Designing a minibinder against a DUF4325 domain-containing protein

The binder covers a mostly helical surface near the C-terminus of a DUF4325 domain-containing protein from Eubacteriales, where aromatic and aliphatic side chains lie among charged ones.

Target sequence: MDNVIRLEFEKSLSGLAGYDFGLAVYYEQIEKKVNLEGKNILVFPDNVQRVASSFTQGLFAEIVKKIGYDGVEKKIEIRARTKELAYRIYEDLIF

Starting binder, 93 residues: QDYSILSKEEREKAKNIFKPIKEEALEKGDYEFAKKLLLAFFSALVKYKKETGKSPSEELAKALANIDFNPGDSLEEAKTKMHNFVKEYIKNQ

Predicted structure:
């Protein structure tokens, strides 16, 4: 059973940056919705075209502490405007 | 797996070595394959450092990056191939 979490941002916002912003979004939009016992799909809205590595690191910091990077690969699927953006968000998490 | 056992410098070196493989996979549109390789590659470097206490060398990282994989390999299959390479590499030190 897939758990879909749709992130919401101001429609005029095309780029996401800042560790503290990422961490805040985690607590506001992800923490109470995510089910780390199962598969989760994290969806970035189409108006988001760029995601800085600092935002990604803040967004995932608590999840990585709980289940590790292997756990994120198994339990979290990232979807974004393009597959290329989704891959880059994932790459920035690890590197 | 906790990739933080690799220092910032070690991760930077690994990024540079992995970059050509990443770019080749992404040019072919193989995003899921690129992701599997990324995870397997760093898992192998972590294994090396945990087992030996030594920083992974550029030569080891390049050798791991040249291991041949099928796009259909699972993450576990990719990790097994790279971990077996690390096991043999350590034996030959």
């Amino acid at each position: 059973m897939d758990n879909v979490i749709r992130l919401e941002f101001e429609k005029s916002l095309s780029g996401l940056a800042g560790y503290d912003f990422g961490l805040a979004v985690y607590y506001e939009q992800i923490e109470k919705k995510v089910n780390l016992e199962g598969k989760n799909i994290l969806v970035f809205p189409d108006n988001v075209q760029r995601v800085a590595s600092s935002f990604t690191q803040g967004l995932f910091a608590e999840i990585v502490k709980k289940i590790g990077y292997d756990g994120v690969e198994k339990k979290i699927e990232i979807r974004a405007r393009t597959k290329e953006l989704a891959y880059r968000i994932y790459e920035d998490l690890i590197f | 797996q906790d990739y933080s056992i690799l220092s910032k410098e070690e991760r930077e070196k690994a990024k540079n070595i992995f970059k050509p493989i990443k770019e080749e996979a992404l040019e072919k549109g193989d995003y899921e394959f690129a992701k599997k390789l990324l995870l397997a590659f760093f898992s192998a470097l972590v294994k090396y450092k945990k087992e030996t206490g030594k920083s992974p060398s550029e030569e080891l990282a390049k050798a791991l990056a040249n291991i041949d994989f099928n796009p259909g390999d699972s993450l576990e299959e990719a990790k097994t191939k790279m971990h077996n390479f690390v096991k043999e590499y350590i034996k030959n030190q």

At the start, binder helices 1 and 2 lie against target Tyr87, Tyr90, Glu91, Ile94 and Phe95. The binder's N-terminal loop reaches target Tyr69 and Asp70, while helix 4 meets Asp70 and Glu73. Every structure and binding outcome here comes from computation, not experiment. Each round makes substitutions in the template, meaning the best design so far.

1. What does Lys79Arg do in binder helix 4? It is computed to be neutral, and the starting design stays the template. Lysine forms a salt bridge with target Asp70, and arginine forms the same one, suggesting that either positive side chain serves equally well here.

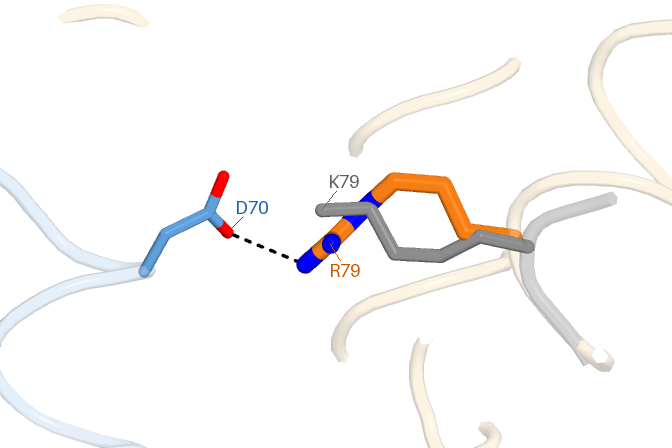
Lys79Arg beside target Asp70, with the old side chain in gray, the new one in orange and the target in blue. These views use one predicted model apiece and draw its polar contacts as dashes; some don't hold up in repeat predictions, and the text doesn't count them.

2. How does Gln1Gly + Tyr3Arg + Arg11Asn + Glu76Thr fare? Predicted binding is about the same, so the set is dropped. In the binder's loop, Arg3 keeps the contact with target Tyr69 and adds Gln57 and Phe95, but lacks the tyrosine's hydrogen bond to Asp70. Binder Asn11 settles against Phe95, while positions 1 and 76 give up faint contacts. These gains and losses may cancel.

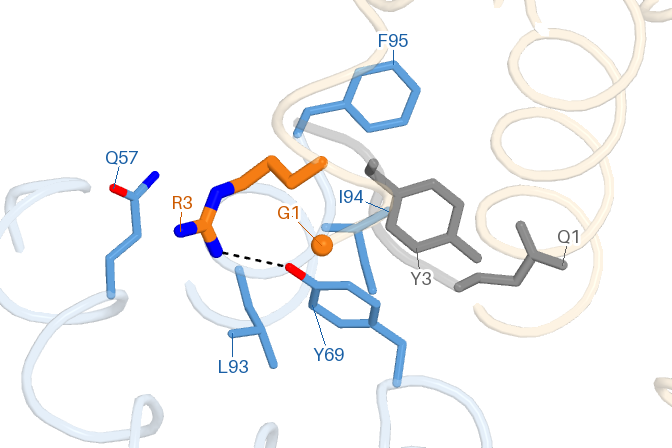
Tyr3Arg and Gln1Gly with target Gln57, Tyr69 and Phe95, the old binder overlaid on the new pose.

3. What follows from Arg11Ile in helix 1? The computed effect is negligible, and the template stands. Arginine only grazes target Ile94 and Phe95, whereas isoleucine rests on the Phe95 ring. Binder Leu38 and Leu39 both lose Ile94, however, which may offset the new hydrophobic contact.

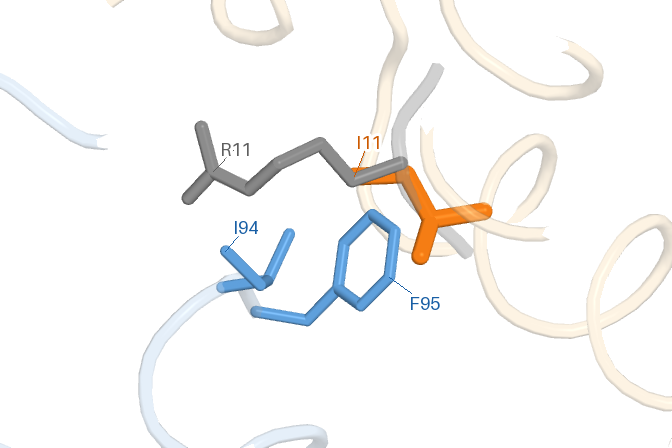
Arg11Ile near target Ile94 and Phe95.

4. What happens with Tyr3Pro in the N-terminal loop? This substitution is computed to be favorable and enters the template. Proline still lies against target Tyr69. The tyrosine's hydrogen bond to target Asp70 goes, but binder Gln1 supplies another, and binder Phe42 now reaches Tyr69. Because proline restricts the backbone, it may hold the loop in a shape that suits this edge of the site.

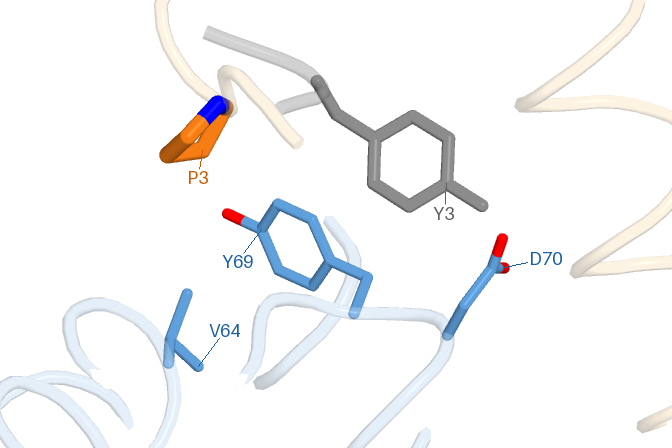
Tyr3Pro with target Val64, Tyr69 and Asp70.

5. How does Ile5Leu, in the same loop, compare? It is computed to be favorable and is carried forward. Neither side chain has a lasting contact with the target. Elsewhere, binder Leu38 trades target Tyr90 for Tyr87, binder Lys79 moves its salt bridge from Asp70 to Glu73, and binder Glu76 comes near that same negative charge. These mixed shifts do not clearly explain the gain.

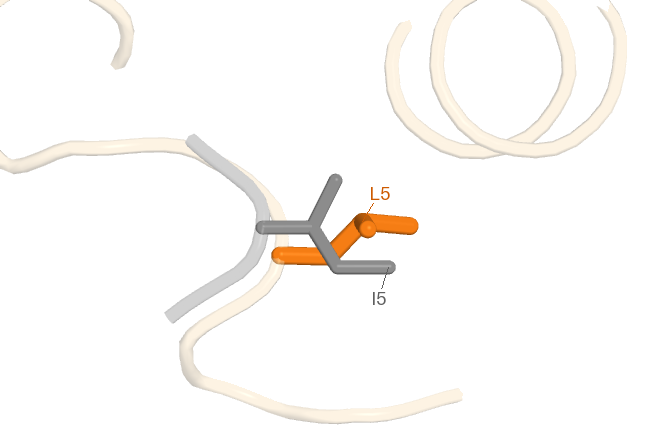
Ile5Leu, with no target residue close enough to draw.

6. What comes of Arg11Leu + Leu39Phe + Asp73Glu + Met82Leu? Together they are computed to be favorable, and all four join the template. In helix 2, Phe39 keeps the leucine's contacts with target Glu73, Tyr90 and Ile94 and extends to Tyr69. Binder Leu11 stays on Phe95 without the arginine's hydrogen bond to its backbone, and binder positions 73 and 82 lie off the interface. The larger ring at 39 plausibly fills the space between the target's tyrosines better, though its effect is not isolated.

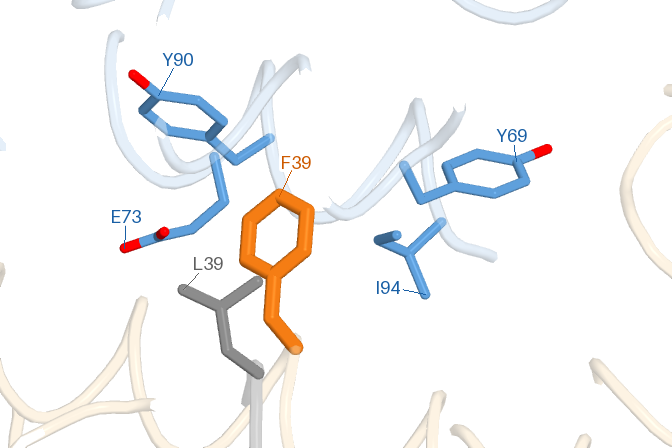
Leu39Phe among target Tyr69, Glu73, Tyr90 and Ile94.

7. Where does Lys22Tyr + Leu38Ala + Leu75Met lead? The combination is computed to be strongly unfavorable and is discarded. The variant cannot be placed reliably on the target, so only the old contacts offer clues. Binder Lys22 pairs with target Glu91, Leu75 touches Glu73, and Leu38 sits among Tyr90, Glu91, Ile94 and Phe95. Alanine may leave a hollow at that central spot, but the other substitutions could contribute.

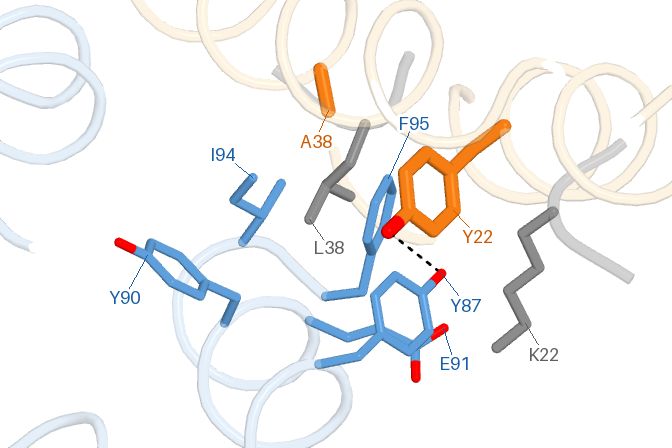
Leu38Ala and Lys22Tyr with target Tyr87, Tyr90, Glu91, Ile94 and Phe95.

8. What is the effect of Phe18Tyr + Tyr31Gln + Phe42Leu? The set is computed to be highly unfavorable, leaving the template unchanged. In helix 1, Phe18 rests on target Phe95, whereas Tyr18 hydrogen bonds to Tyr87 instead, and binder Phe41 also loses Phe95. Binder Gln31 and Leu42 keep their predecessors' partners, with Gln31 adding Tyr87. Poorer cover of the Phe95 ring is one possible cause, which new hydrogen bonds may not repay.

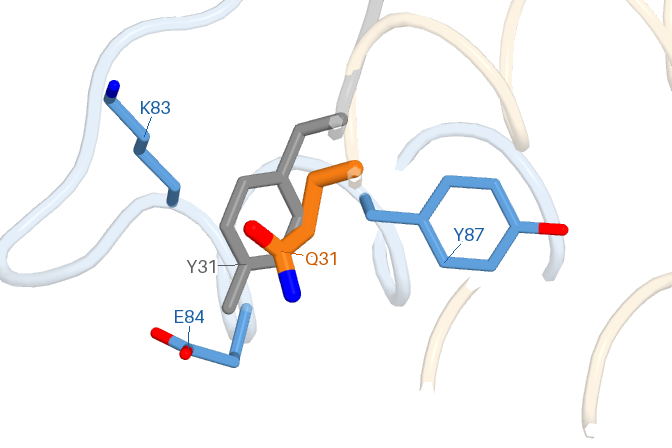
Tyr31Gln beside target Lys83, Glu84 and Tyr87.

9. How does the design respond to Leu11Arg + Ile21Lys + Lys22Leu, all in helix 1? The trio is computed to be favorable and gives a new template. The restored Arg11 touches target Phe95 and hydrogen bonds to Tyr69, while position 21 stays clear of the target. Leu22 gives up the lysine's salt bridge to Glu91, but two others appear: binder Lys15 with target Asp92, and binder Glu23 with target Arg88. Better charge pairing along the helix may underlie the gain.

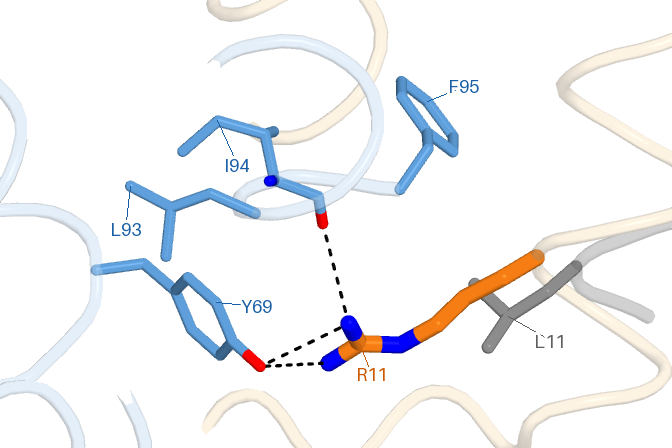
Leu11Arg with target Tyr69, Leu93, Ile94 and Phe95.

10. What does Ala34Glu do in helix 2? On its own it is computed to be strongly unfavorable, so alanine stays. The alanine's methyl group lies against target Tyr87, and with glutamate no dependable complex emerges. A longer, charged side chain probably has no room against the ring, and burying it would strip water from its carboxylate.

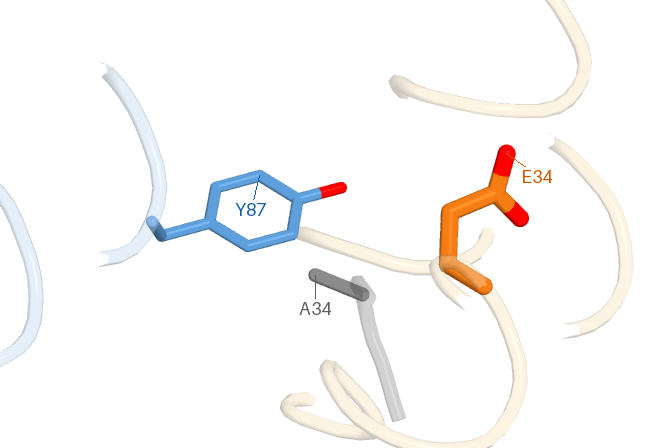
Ala34Glu next to target Tyr87.

11. What about Arg11Trp + Leu26Glu + Leu38Met? Computed to be markedly unfavorable, the set is not kept. Trp11 lies on target Ile94 and Phe95 but lacks the hydrogen bond to Tyr69. Glu26 hydrogen bonds to Tyr87 and takes over target Arg88 from binder Glu23, while approaching the like charge of Glu91. Binder positions 18 and 38 both lose Phe95, and Lys15 loses its bridge to Asp92. The cost may therefore be partly electrostatic and partly in packing.

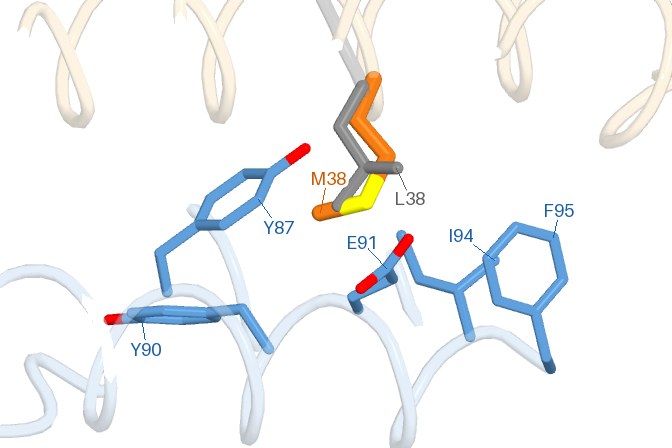
Leu38Met among target Tyr87, Tyr90, Glu91, Ile94 and Phe95.

12. How does Glu23Tyr in helix 1 turn out? This single substitution is computed to be very unfavorable, and the template keeps its glutamate. Glu23 forms a salt bridge with target Arg88, which a neutral ring cannot replace. The variant's position on the target is uncertain, so lost charge pairing is an inferred cause, and added bulk could matter too.

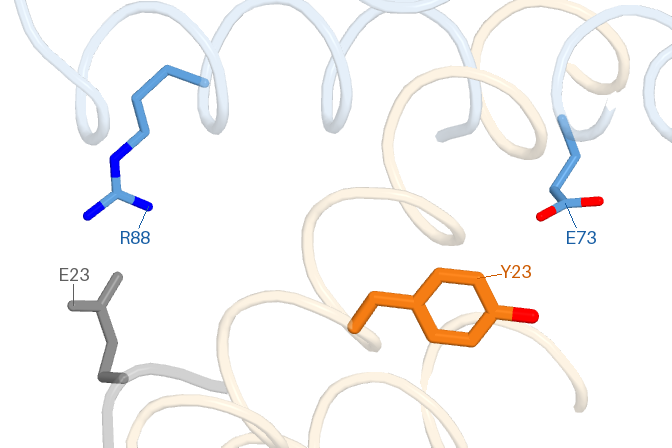
Glu23Tyr with target Glu73 and Arg88, the variant overlaid on the template's pose.

13. What results from Phe18Trp + Lys19Gln + Tyr31Glu? The result is computed to be strongly unfavorable, and none is retained. In the template, binder Phe18 touches target Phe95, Lys19 lies near Arg88, and Tyr31 rests on Lys83 and Glu84. No trustworthy arrangement is found for the variant. Tryptophan might crowd Phe95, or Glu31 might be repelled by Glu84, outweighing any relief from removing a positive charge near Arg88.

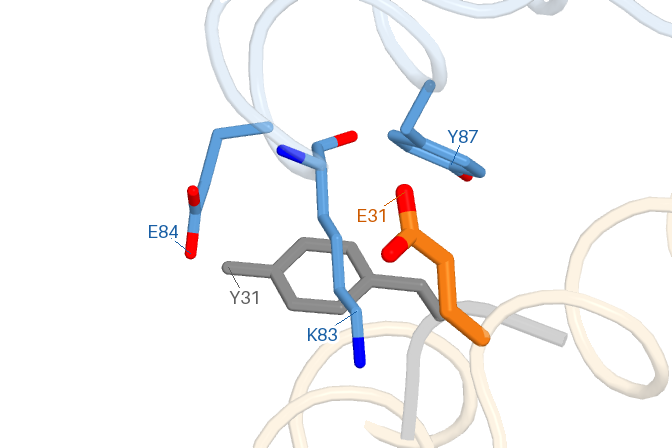
Tyr31Glu beside target Lys83, Glu84 and Tyr87.

14. How does Tyr31Lys + Lys35Ser + Phe39Met + His83Tyr compare with the template? It is computed to be far less favorable and is set aside. Three of the substitutions alter the contact face of helix 2, while binder position 83 is off the interface. Serine may be too short to reach target Tyr87 and Tyr90 as Lys35 does, Met39 lacks a ring to lay against Tyr69, and Lys31 could repel target Lys83. Without a reliable model of the complex, these remain conjectures.

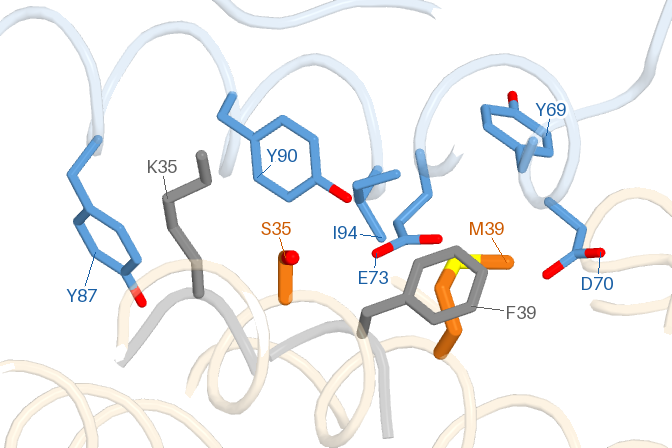
Phe39Met and Lys35Ser with target Tyr69, Asp70, Glu73, Tyr87, Tyr90 and Ile94.

15. What does Phe42Ala change in helix 2? It is computed to be roughly neutral, and phenylalanine remains. The ring touches target Tyr69, Ile94 and Phe95, whereas alanine reaches only Tyr69. The binder's loop may compensate, since Leu5 now meets target Val64 and Leu6 makes a backbone hydrogen bond with Tyr69. A well-connected side chain can thus be dispensable in the prediction.

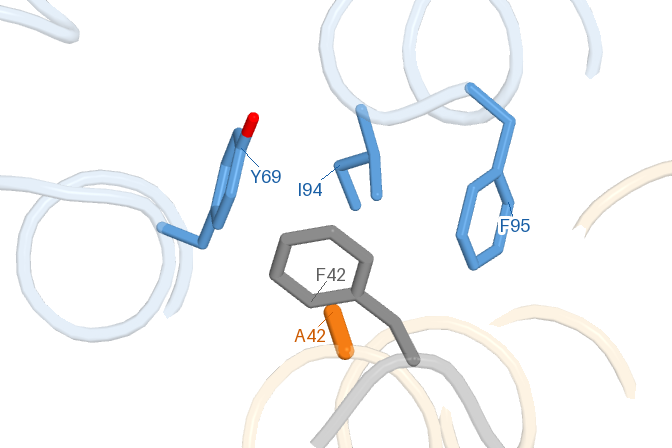
Phe42Ala near target Tyr69, Ile94 and Phe95.

16. What happens with Leu26Val + Leu38Val + Phe85Lys? These substitutions are computed to be favorable and pass into the template. Val38 keeps the leucine's contacts with target Tyr90, Glu91, Ile94 and Phe95 and adds Tyr87. Val26 stays on Tyr87, and binder position 85 does not engage the target. Binder Tyr31 also gains Tyr87, and Lys19 pairs with target Glu91, although binder Glu23 now lies near that acid too. Shorter side chains may let the helices sit closer, but no single substitution can take the credit.

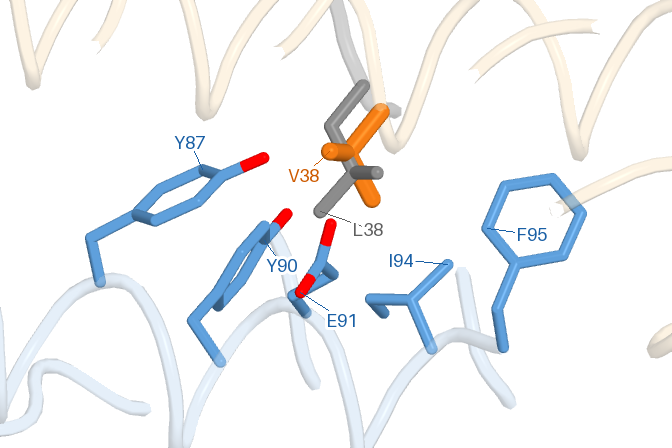
Leu38Val among target Tyr87, Tyr90, Glu91, Ile94 and Phe95.

17. How does Leu22Lys + Glu23Asp + Val38Ile fare? It is computed to be sharply unfavorable, so the template holds. Lys22 regains its salt bridge with target Glu91, but the shorter Asp23 no longer reaches Arg88. Ile38 loses target Ile94 despite being larger than valine, and binder Phe18 comes off Phe95. Reach and shape appear to matter here, even where a side chain keeps its chemical class.

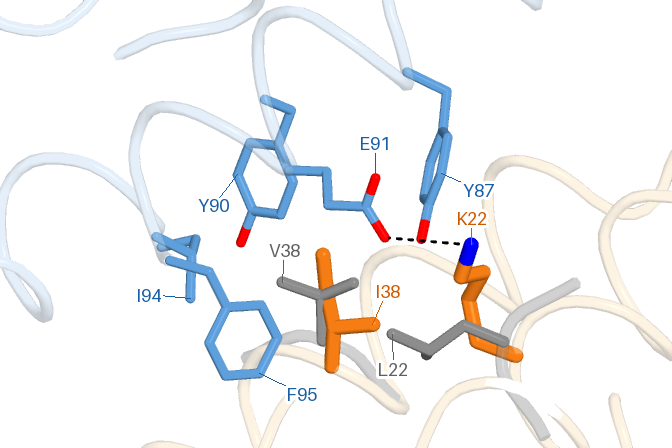
Val38Ile and Leu22Lys with target Tyr87, Tyr90, Glu91, Ile94 and Phe95.

18. What follows from Glu27Ala + Lys35Arg + Ala61Ile? Predicted binding hardly moves, and the set is not adopted. Arg35 keeps target Tyr90 and exchanges Tyr87 for a salt bridge with Glu73, while binder positions 27 and 61 stay off the target. Binder Val38 loses Tyr90 and Glu91, and Phe39 trades Tyr69 for Tyr90, so lost packing may balance the new charge pair.

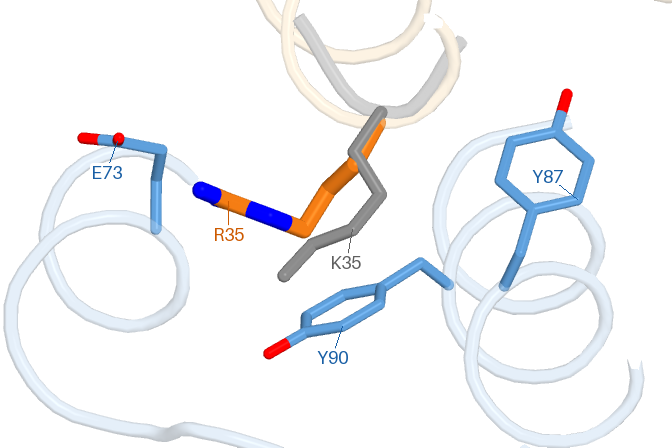
Lys35Arg with target Glu73, Tyr87 and Tyr90.

19. What is the effect of Lys91Ala in binder helix 4? It is computed to be neutral and is not carried forward. Neither side chain holds a contact with the target, and binder Lys15 slipping off target Glu91 appears to cost little.

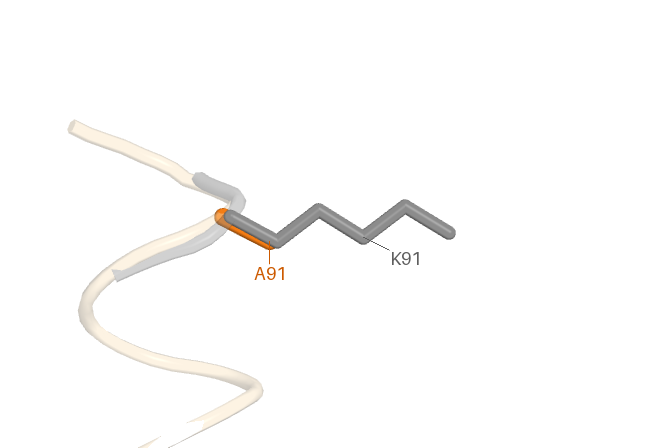
Lys91Ala, with no target residue near enough to show.

The best design overall is the template from round 16, computed to be far more favorable than the start, with a confidently predicted interface. It carries Tyr3Pro + Ile5Leu + Ile21Lys + Lys22Leu + Leu26Val + Leu38Val + Leu39Phe + Asp73Glu + Met82Leu + Phe85Lys.

Final binder: QDPSLLSKEEREKAKNIFKPKLEEAVEKGDYEFAKKLVFAFFSALVKYKKETGKSPSEELAKALANIDFNPGESLEEAKTKLHNKVKEYIKNQ

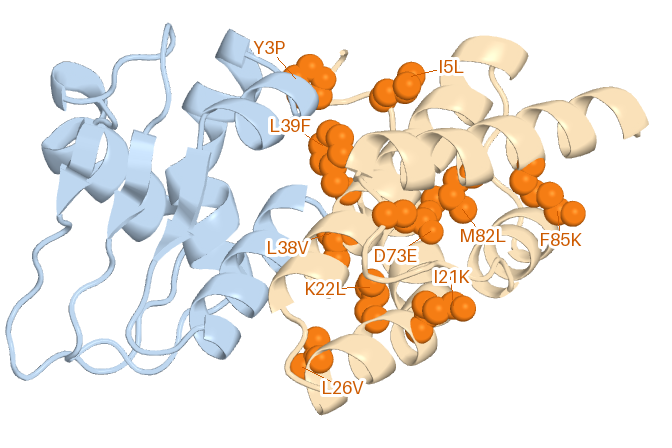
The whole final complex, with the target in pale blue, the binder in pale orange and side chains that differ from the start as orange spheres.

What does this target want from a binder? The predictions favor a close-fitting, largely nonpolar face over target Tyr69, Tyr87, Tyr90, Ile94 and Phe95. Binder helix 2 carries its center, with a small residue at 34, a compact valine at 38 and an aromatic ring at 39, flanked by Tyr31 and a long basic side chain at 35. Helix 1 adds Val26 against Tyr87 and Phe18 against Phe95, a contact lost in several strongly unfavorable variants. Apart from position 34, these preferences rest on combined substitutions and are tentative.

Around that center, the predictions favor proline at binder position 3, leucine at 5, and complementary charges along helix 1. The best supported is Glu23 opposite target Arg88, accompanied by Lys15 and Lys19 opposite Asp92 and Glu91. Binder positions 11, 42, 79 and 91 each tolerate the single substitution tried. The predictions argue most clearly against glutamate at 34 and tyrosine at 23, and more cautiously against shortening Glu23, cutting position 38 down to alanine, placing a charge at 31 or drawing Phe18 away from target Phe95.